Client: The target is a PH domain-containing protein from Streptomyces: MTSDTPPDPQDETFRTWLRTLSEELDTDPESASASQDALAFLWSAFVDNGAMPPSYFVPLLSAHRQAHAQQAVTAMLKEVHAETGWRPDVPVRHSPPSEREPEGKVHIGPEPVQGINPADIHTEAAEGLQCLLADRDRLIWPLCPDHHVGLHATRTASGAVWTCPAGDHTVRSIISNRGRE

The starting minibinder is: MELRIRLFRSSRGRRRYYYYYYDERGELFLVVIEKRGNLLIIRVRKVEGNRIVEEYIFYVYLR

Predicted starting complex, target first:
Amino acid sequence: MTSDTPPDPQDETFRTWLRTLSEELDTDPESASASQDALAFLWSAFVDNGAMPPSYFVPLLSAHRQAHAQQAVTAMLKEVHAETGWRPDVPVRHSPPSEREPEGKVHIGPEPVQGINPADIHTEAAEGLQCLLADRDRLIWPLCPDHHVGLHATRTASGAVWTCPAGDHTVRSIISNRGRE
Amino acid sequence: MELRIRLFRSSRGRRRYYYYYYDERGELFLVVIEKRGNLLIIRVRKVEGNRIVEEYIFYVYLR
């Protein structure tokens, strides 16, 4: 199912397809393809399915967003449990395309998941999880250990991280990469 | 009114802005500002430890 063909970002049919997607969707895959991880997803979809119409691509994009959001939620809930003793339910929700939402919708609490790059999706999932815990459960998590304010989910060049707004410093990664060395 | 100023950066179309401030008595608040069309929703949340213990919601109509 997954193609082993390495990405060719200059392939003219692929570039034309991305432009078509960017013209019809709110998400801009053409711009996102500058990121290696987003390119890998887009290229794999292209090799497996060809220059498919946007309506055929949208379910693949939705599944991609759901998978990466779930990965982040699963990792963060382990930390919530370890740090607070609590095991809240934080669902990754989705709905099909509609006139108002032609890409469908993937969201966590009040926050949409609209990225293509996994690090962007992880950042959005962290924002959604944090907002849901605050809105529904009156819980501020994660807290800066030094400043005792809630952290801010931030996309950096190295990935999705938690930063402290009081001290403007990175506290930790949203998803650890230690196991992948 | 004194902001402990670092507004949370909005990124990638985020509709909510967050910032913390301490009032005159040293009590901590989390302010969440969300725009929905022409409506601005401002939530002022009093924070004790890792808990939100009070919340006040204000609605501001924009033009």
């Amino acid at each position: 199912m997954t193609s082993d063909t390495p990405p060719d970002p200059q392939d003219e049919t692929f570039r034309t397809w991305l432009r078509t997607l960017s013209e019809e969707l709110d998400t801009d895959p053409e711009s996102a393809s500058a990121s290696q991880d987003a390119l890998a997803f887009l290229w794999s979809a292209f090799v497996d399915n060809g220059a498919m119409p946007p309506s055929y691509f949208v379910p693949l994009l939705s599944a991609h967003r759901q998978a990466h959001a779930q990965q982040a939620v699963t990792a963060m809930l382990k930390e919530v449990h370890a740090e607070t003793g609590w095991r809240p339910d934080v669902p990754v929700r989705h709905s099909p395309p509609s006139e108002r939402e032609p890409e469908g919708k993937v969201h966590i609490g009040p926050e949409p998941v609209q990225g293509i790059n996994p690090a962007d999706i992880h950042t959005e999932a962290a924002e959604g999880l944090q907002c849901l815990l605050a809105d529904r459960d009156r819980l501020i998590w994660p807290l800066c250990p030094d400043h005792h304010v809630g952290l801010h989910a931030t996309r950096t060049a190295s990935g999705a991280v938690w930063t402290c707004p009081a001290g403007d410093h990175t506290v930790r990664s949203i998803i650890s990469n230690r196991g992948r060395e | 009114m004194e902001l402990r100023i670092r507004l949370f950066r909005s990124s990638r179309g985020r509709r909510r802005y967050y910032y913390y401030y301490y009032d005159e008595r040293g009590e901590l608040f989390l302010v969440v500002i969300e725009k929905r069309g022409n409506l601005l929703i401002i939530r002022v949340r009093k924070v004790e430890g890792n808990r939100i213990v009070e919340e006040y919601i204000f609605y501001v109509y924009l033009r």

Consultant: Every structure and binding verdict here comes from computation, not measurement.

Client: The first step changes binder Arg9 to Pro and Arg15 to Asn. Arg9 grazes target His152, and Arg15 has no lasting contact. What happens?

Consultant: Predicted affinity holds level. Neither new residue engages the target, and the old loop arginines probably contributed little. The starting sequence remains the working design.

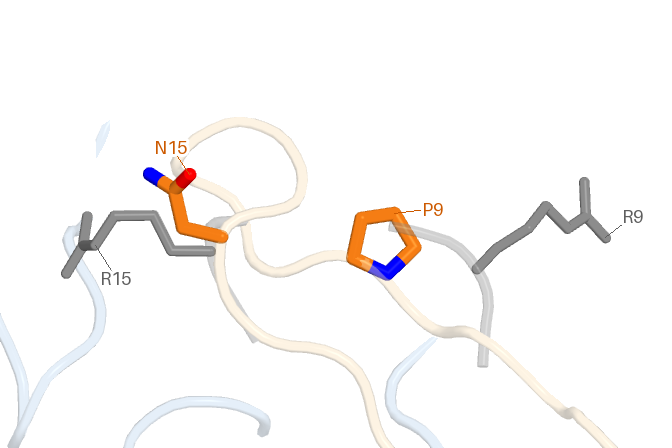
Arg9 to Pro and Arg15 to Asn, with the old binder overlaid on the new pose, old side chains gray, new ones orange, and no target residue (otherwise blue) near enough to draw. Each close-up shows one of several predicted models, with close polar atoms joined by dashes; the discussion ignores those that don't recur across predictions.

Client: What about Arg9 to Pro with Gly13 to Phe? Gly13 makes no regular contact.

Consultant: Binding is predicted to stay about the same. Pro9 rests against target His152 and Phe13 against target Gln114, but these contacts apparently add little. Neither substitution is kept.

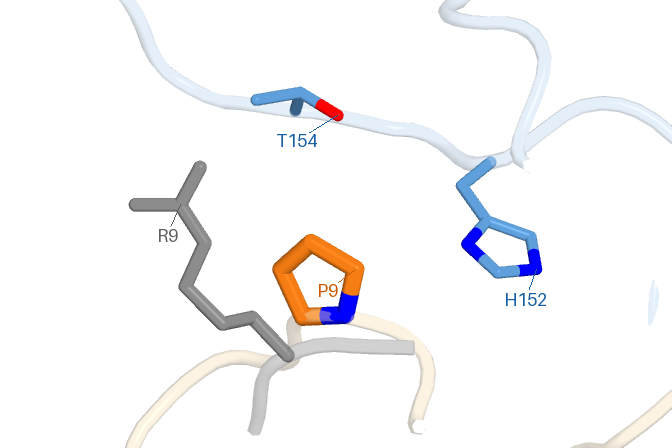
Arg9 to Pro, with target His152 and Thr154.

Client: Next come Arg14 to Tyr and Ile52 to Leu. Arg14, in a loop, forms a salt bridge with target Glu127. Ile52, on the fifth strand, packs against target Ala134, Arg138 and Ile140, and shares backbone hydrogen bonding with Arg138.

Consultant: Predicted affinity falls, so both are dropped. The binder shifts, and Tyr14 only brushes target Pro110, while Leu52 keeps the isoleucine's contacts. The missing charge pair is the likelier cause, though leucine's different shape could matter too.

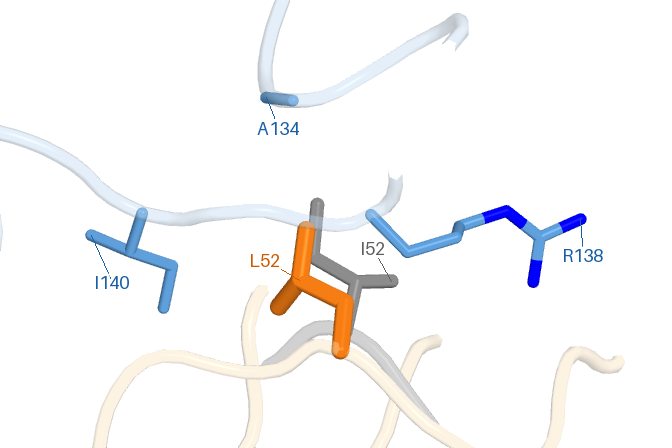
Ile52 to Leu, with target Ala134, Arg138 and Ile140.

Client: Suppose Arg14 to Tyr comes with Phe8 to Met and Arg45 to Lys. Phe8 lies against target His152 and Pro165, and Arg45 pairs with target Asp135.

Consultant: That is predicted to impair binding, and is set aside. Met8 touches target Glu127 and His152 but leaves Pro165, Lys45 retains the salt bridge, and Tyr14 finds no partner. Losing Arg14's charge may again be costly, as may losing a flat ring against proline.

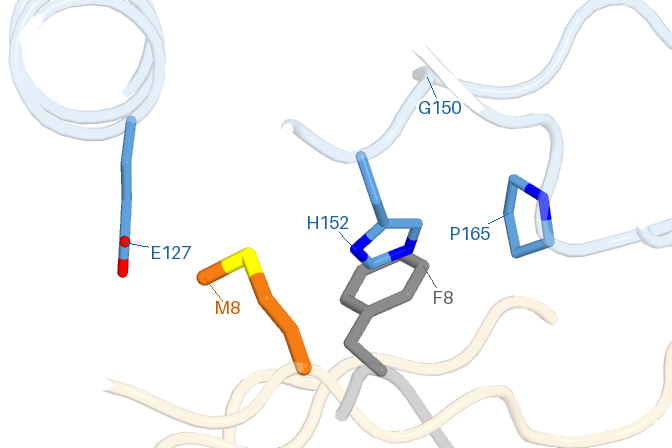
Phe8 to Met, with target Glu127, Gly150, His152 and Pro165.

Client: And Arg14 to Lys with Asn50 to Lys? Asn50 sits in a loop against target Leu139 and Leu143, its backbone hydrogen-bonded to that of Ile140.

Consultant: Predicted affinity falls, leaving the working design unchanged. Lys14 still pairs with target Glu127 and Lys50 keeps the asparagine's contacts, although binder Arg51 stops packing on target Arg138. The contacts offer no clear explanation. Lysine may be an imperfect substitute for arginine's broad hydrogen-bonding group, or may sit poorly beside the leucines.

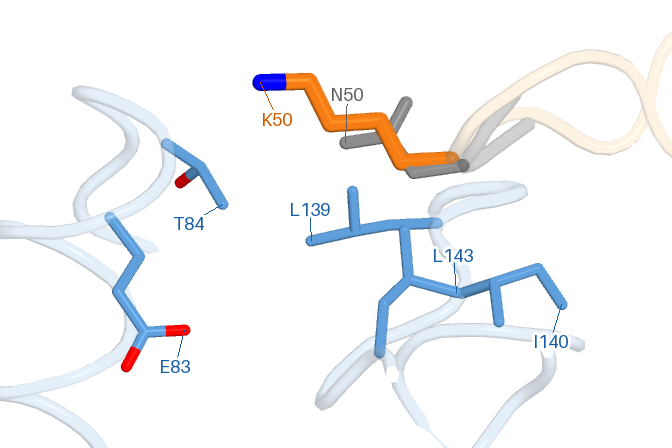
Asn50 to Lys, with target Glu83, Thr84, Leu139, Ile140 and Leu143.

Client: How do Arg45 to Tyr and Arg51 to Gln fare? Arg45 has its bridge to target Asp135, while Arg51 lies along target Arg138 and hydrogen-bonds to the backbone of Asp137.

Consultant: Predicted affinity falls sharply, and both are rejected. Tyr45 offers Asp135 only a neutral hydrogen bond, and Gln51 scarcely reaches target Arg138 and Leu139. Weakening a charge pair and nearby packing together plausibly loosens this side of the interface.

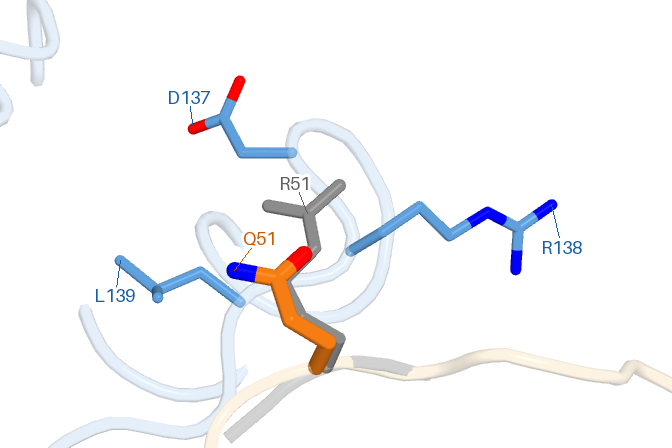
Arg51 to Gln, with target Asp137, Arg138 and Leu139.

Client: Now take Arg14 to Lys, Arg16 to Ile and Arg45 to Asn. Arg14 pairs with target Glu127, and the other two with Asp135.

Consultant: The set is predicted to impair binding and is not kept. The binder moves: Lys14 grazes target Pro110, Ile16 packs against it, and Asn45 loses touch. Binder Arg51 also comes off target Arg138. Hydrophobic contact with proline apparently cannot replace the salt bridges to this acidic surface.

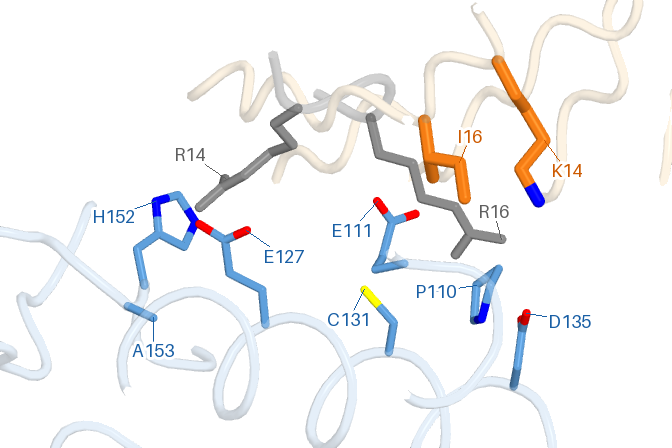
Arg16 to Ile and Arg14 to Lys, with target residues including Pro110, Glu127 and Asp135.

Client: What of Phe8 to Asn, Arg12 to Thr and Arg45 to Phe? Phe8 covers target His152 and Pro165, Arg12 pairs with Glu124, and Arg45 with Asp135.

Consultant: Predicted affinity falls, so none carries forward. In a shifted pose, Thr12 meets target Gln114, Asn8 hardly touches His152, and Phe45 skims Asp135 and Arg138. Binder Arg16 loses its bridge too, and binder Tyr18 moves from target Cys131 to His152. Leaving Asp135 without a positive partner probably contributes.

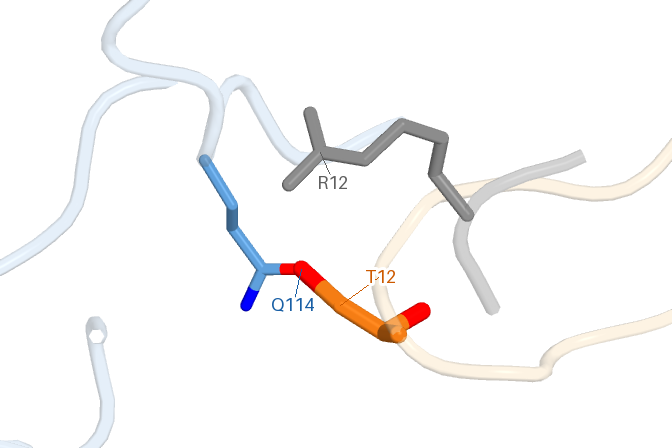
Arg12 to Thr, with target Gln114 and the old binder overlaid on the new pose.

Client: Then Arg14 to Asn and Tyr20 to Met? Besides Arg14's bridge, this involves the second strand, where Tyr20 packs on target Val149 and Gly150 and hydrogen-bonds to the Gly150 backbone.

Consultant: These are predicted to impair binding, and the working design stands. Asn14 is out of contact, and Met20 holds only Val149, having no hydroxyl to offer the backbone. A new hydrogen bond from binder Tyr18 to target Asp135 seems not to compensate. Either substitution could be responsible.

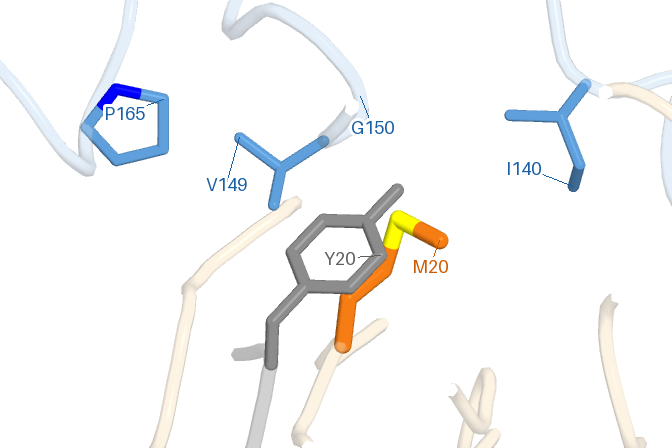
Tyr20 to Met, with target Ile140, Val149, Gly150 and Pro165.

Client: Consider Arg12 to Lys, Arg15 to Phe and Arg51 to Trp. Arg12 pairs with target Glu124, Arg15 is free, and Arg51 contacts target Asp137 and Arg138.

Consultant: Predicted affinity hardly moves, and nothing is adopted. Lys12 just brushes target Arg100 and Phe15 stays free, suggesting the Arg12 bridge is dispensable. Trp51 gives up the hydrogen bond but packs on target Arg138 and Leu139, so a large side chain may suffice there. Binder Asn50 trades its Leu139 contact for another hydrogen bond to the Ile140 backbone.

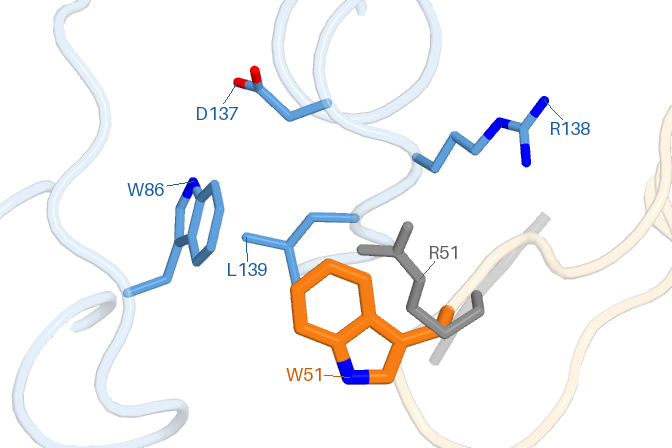
Arg51 to Trp, with target Trp86, Asp137, Arg138 and Leu139.

Client: What about Arg15 to Val and Arg16 to Met, where only Arg16 has a partner, target Asp135?

Consultant: No real change in binding is predicted, so neither is kept. Val15 grazes target Glu111, Met16 makes no lasting contact, and binder Tyr18 leaves target Cys131 to hydrogen-bond with His152. Arg16's bridge looks expendable, perhaps because Arg45 still serves Asp135.

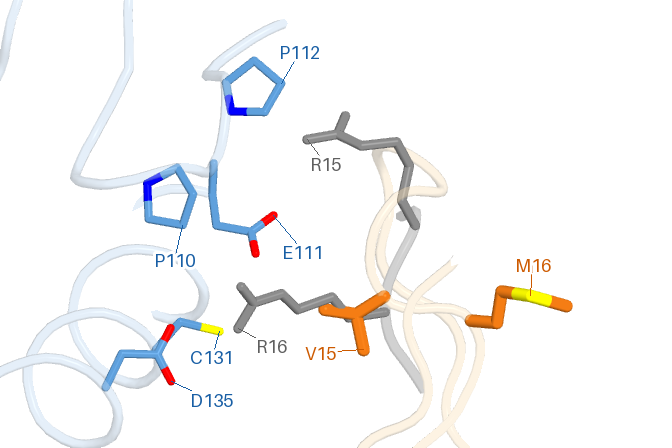
Arg16 to Met and Arg15 to Val, with target residues including Glu111, Cys131 and Asp135.

Client: Next are Ser11 to His, Gly13 to Phe and Arg43 to Lys. Ser11, on the first strand, only brushes target Glu127; the others have no settled contact.

Consultant: Predicted affinity rises, and this becomes the working design. The binder repositions, with His11 packing on target His152 and hydrogen-bonding to the Ala153 backbone. Phe13 lies across target Thr123, Glu124 and Glu127, and Lys43 pairs with Asp135. Binder Phe8 gains target Val149 and Ala166, and binder Arg9 bridges to Asp168, while Arg16 releases Asp135 and Tyr18 releases Cys131. Larger side chains probably fill space that serine and glycine left empty. Phe13 brought no predicted gain alongside Pro9, however, so the credit belongs to the combination.

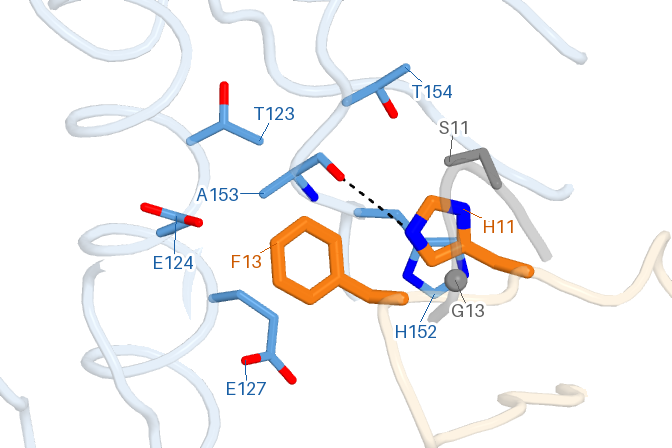
Ser11 to His and Gly13 to Phe, with target residues including Thr123, Glu124, Glu127, His152 and Ala153, and the old binder overlaid on the new pose.

Client: From there, what do Leu3 to Arg and Ser10 to Pro do? Both are loop residues without steady target contact.

Consultant: They are predicted to improve binding, and both join the working design. Neither engages the target itself. Binder Arg16 now packs on target Glu111 and Tyr18 on Glu127, while Arg14 stops packing on Pro112. Proline might stiffen the loop before His11, and arginine might complement the acidic target, but the contacts do not establish why.

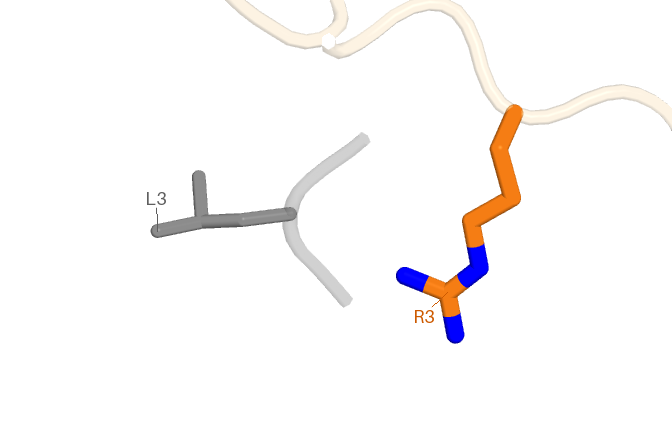
Leu3 to Arg, with the old binder overlaid on the new pose and no target residue near enough to draw.

Client: And Tyr20 to Lys with Arg51 to Ala? Tyr20 now touches target His152 as well as Val149 and Gly150, and Arg51 still holds Asp137 and Arg138.

Consultant: Predicted affinity falls steeply, and the pair is discarded. The model gives no reliable placement for the binder, so new contacts cannot be read. Removing an aromatic ring and a long side chain at separate sites presumably takes away too much support.

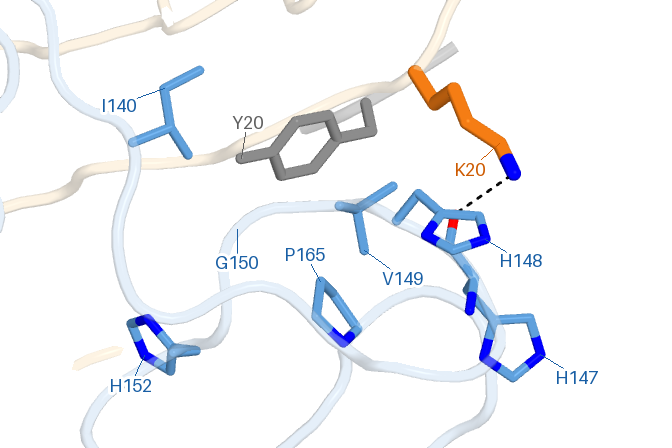
Tyr20 to Lys, with target residues including Val149, Gly150 and His152.

Client: How about Phe8 to Arg, His11 to Ser and Tyr20 to Trp? Phe8 packs on target Val149, Pro165 and Ala166, His11 holds His152 and Ala153, and Tyr20 bonds to Gly150.

Consultant: This is predicted to impair binding severely, so the working design stays. Arg8 and Ser11 lose contact, and Trp20 packs on target Ile140, Val149 and Gly150 without the hydrogen bond. As the pose changes, binder Arg9 leaves target Asp168 and Phe13 leaves Thr123 and Glu124, though Arg16 regains Asp135. A charged group likely suits Phe8's nonpolar patch poorly, but all three substitutions may contribute.

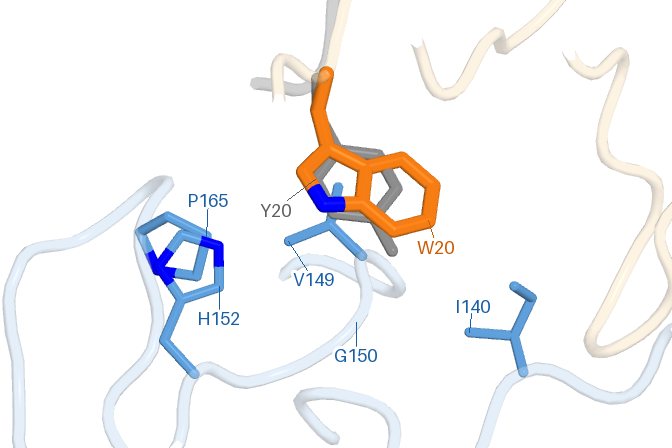
Tyr20 to Trp, with target Ile140, Val149, Gly150, His152 and Pro165.

Client: What follows from Phe13 to Tyr, Tyr20 to Ser and Arg51 to Gln? Phe13 covers target Thr123, Glu124 and Glu127, Tyr20 sits at Gly150, and Arg51 along Arg138.

Consultant: Predicted affinity falls a long way, and none is retained. Tyr13 hydrogen-bonds to the target Glu124 backbone but leaves Thr123, Ser20 keeps only Val149, and Gln51 barely reaches Arg138. Binder Tyr22 gains a hydrogen bond to the target His147 backbone, but Arg9 loses Asp168, and Arg16 loses its Glu111 packing and Glu127 bridge. The shorter side chains at 20 and 51 are the likeliest cause.

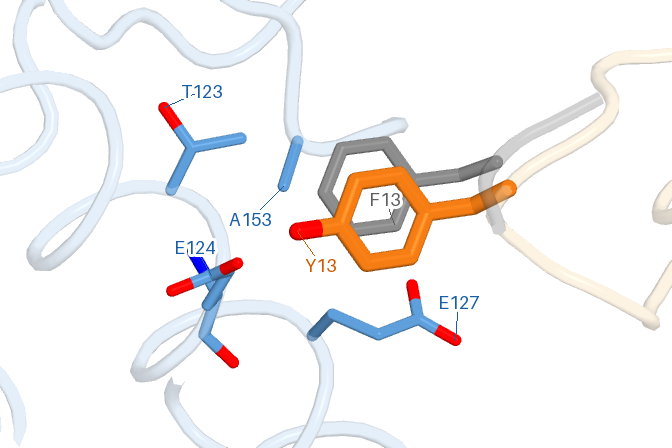
Phe13 to Tyr, with target Thr123, Glu124, Glu127 and Ala153.

Client: Which design comes out best overall?

Consultant: The one carrying Leu3 to Arg, Ser10 to Pro, Ser11 to His, Gly13 to Phe and Arg43 to Lys. Its modelled interface is confident, and its predicted affinity is far above the start's.

Its sequence is: MERRIRLFRPHRFRRRYYYYYYDERGELFLVVIEKRGNLLIIKVRKVEGNRIVEEYIFYVYLR

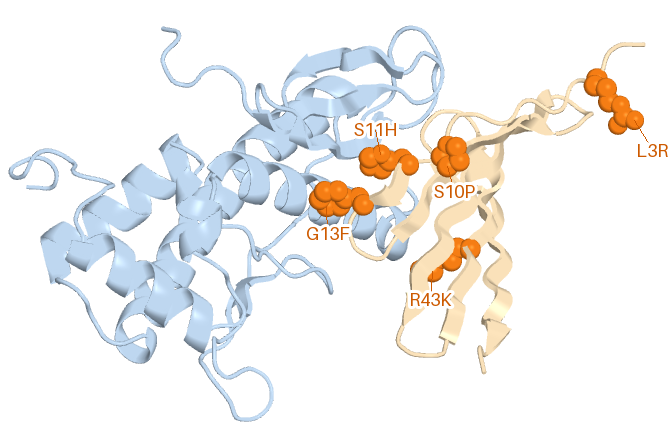
The final complex, with the target pale blue, the binder pale orange and the substituted side chains as orange spheres.

Client: What does this target want from a binder?

Consultant: The predictions favor positive side chains facing its acidic residues. Binder Arg14 ends up bridging target Glu111, Glu124 and Glu127, supported by Arg15 and Arg16. Lys43 and Arg45 share Asp135, and Arg9 reaches Asp168.

They also favor rings at binder positions 8, 11, 13 and 20: phenylalanine on target Val149, Pro165 and Ala166, histidine at His152, phenylalanine against the helix bearing Glu124, and tyrosine bonding to the Gly150 backbone. Binder residues 50 to 52 supply backbone hydrogen bonds and packing along target Arg138 to Ile140, with a large side chain preferred at 51 and a hydrophobic one present at 52.

Avoid replacing Phe8, Arg14, Tyr20 or Arg45, or shortening Arg51. Every step that does so lowers predicted affinity, although each changes several residues, so individual blame remains an inference.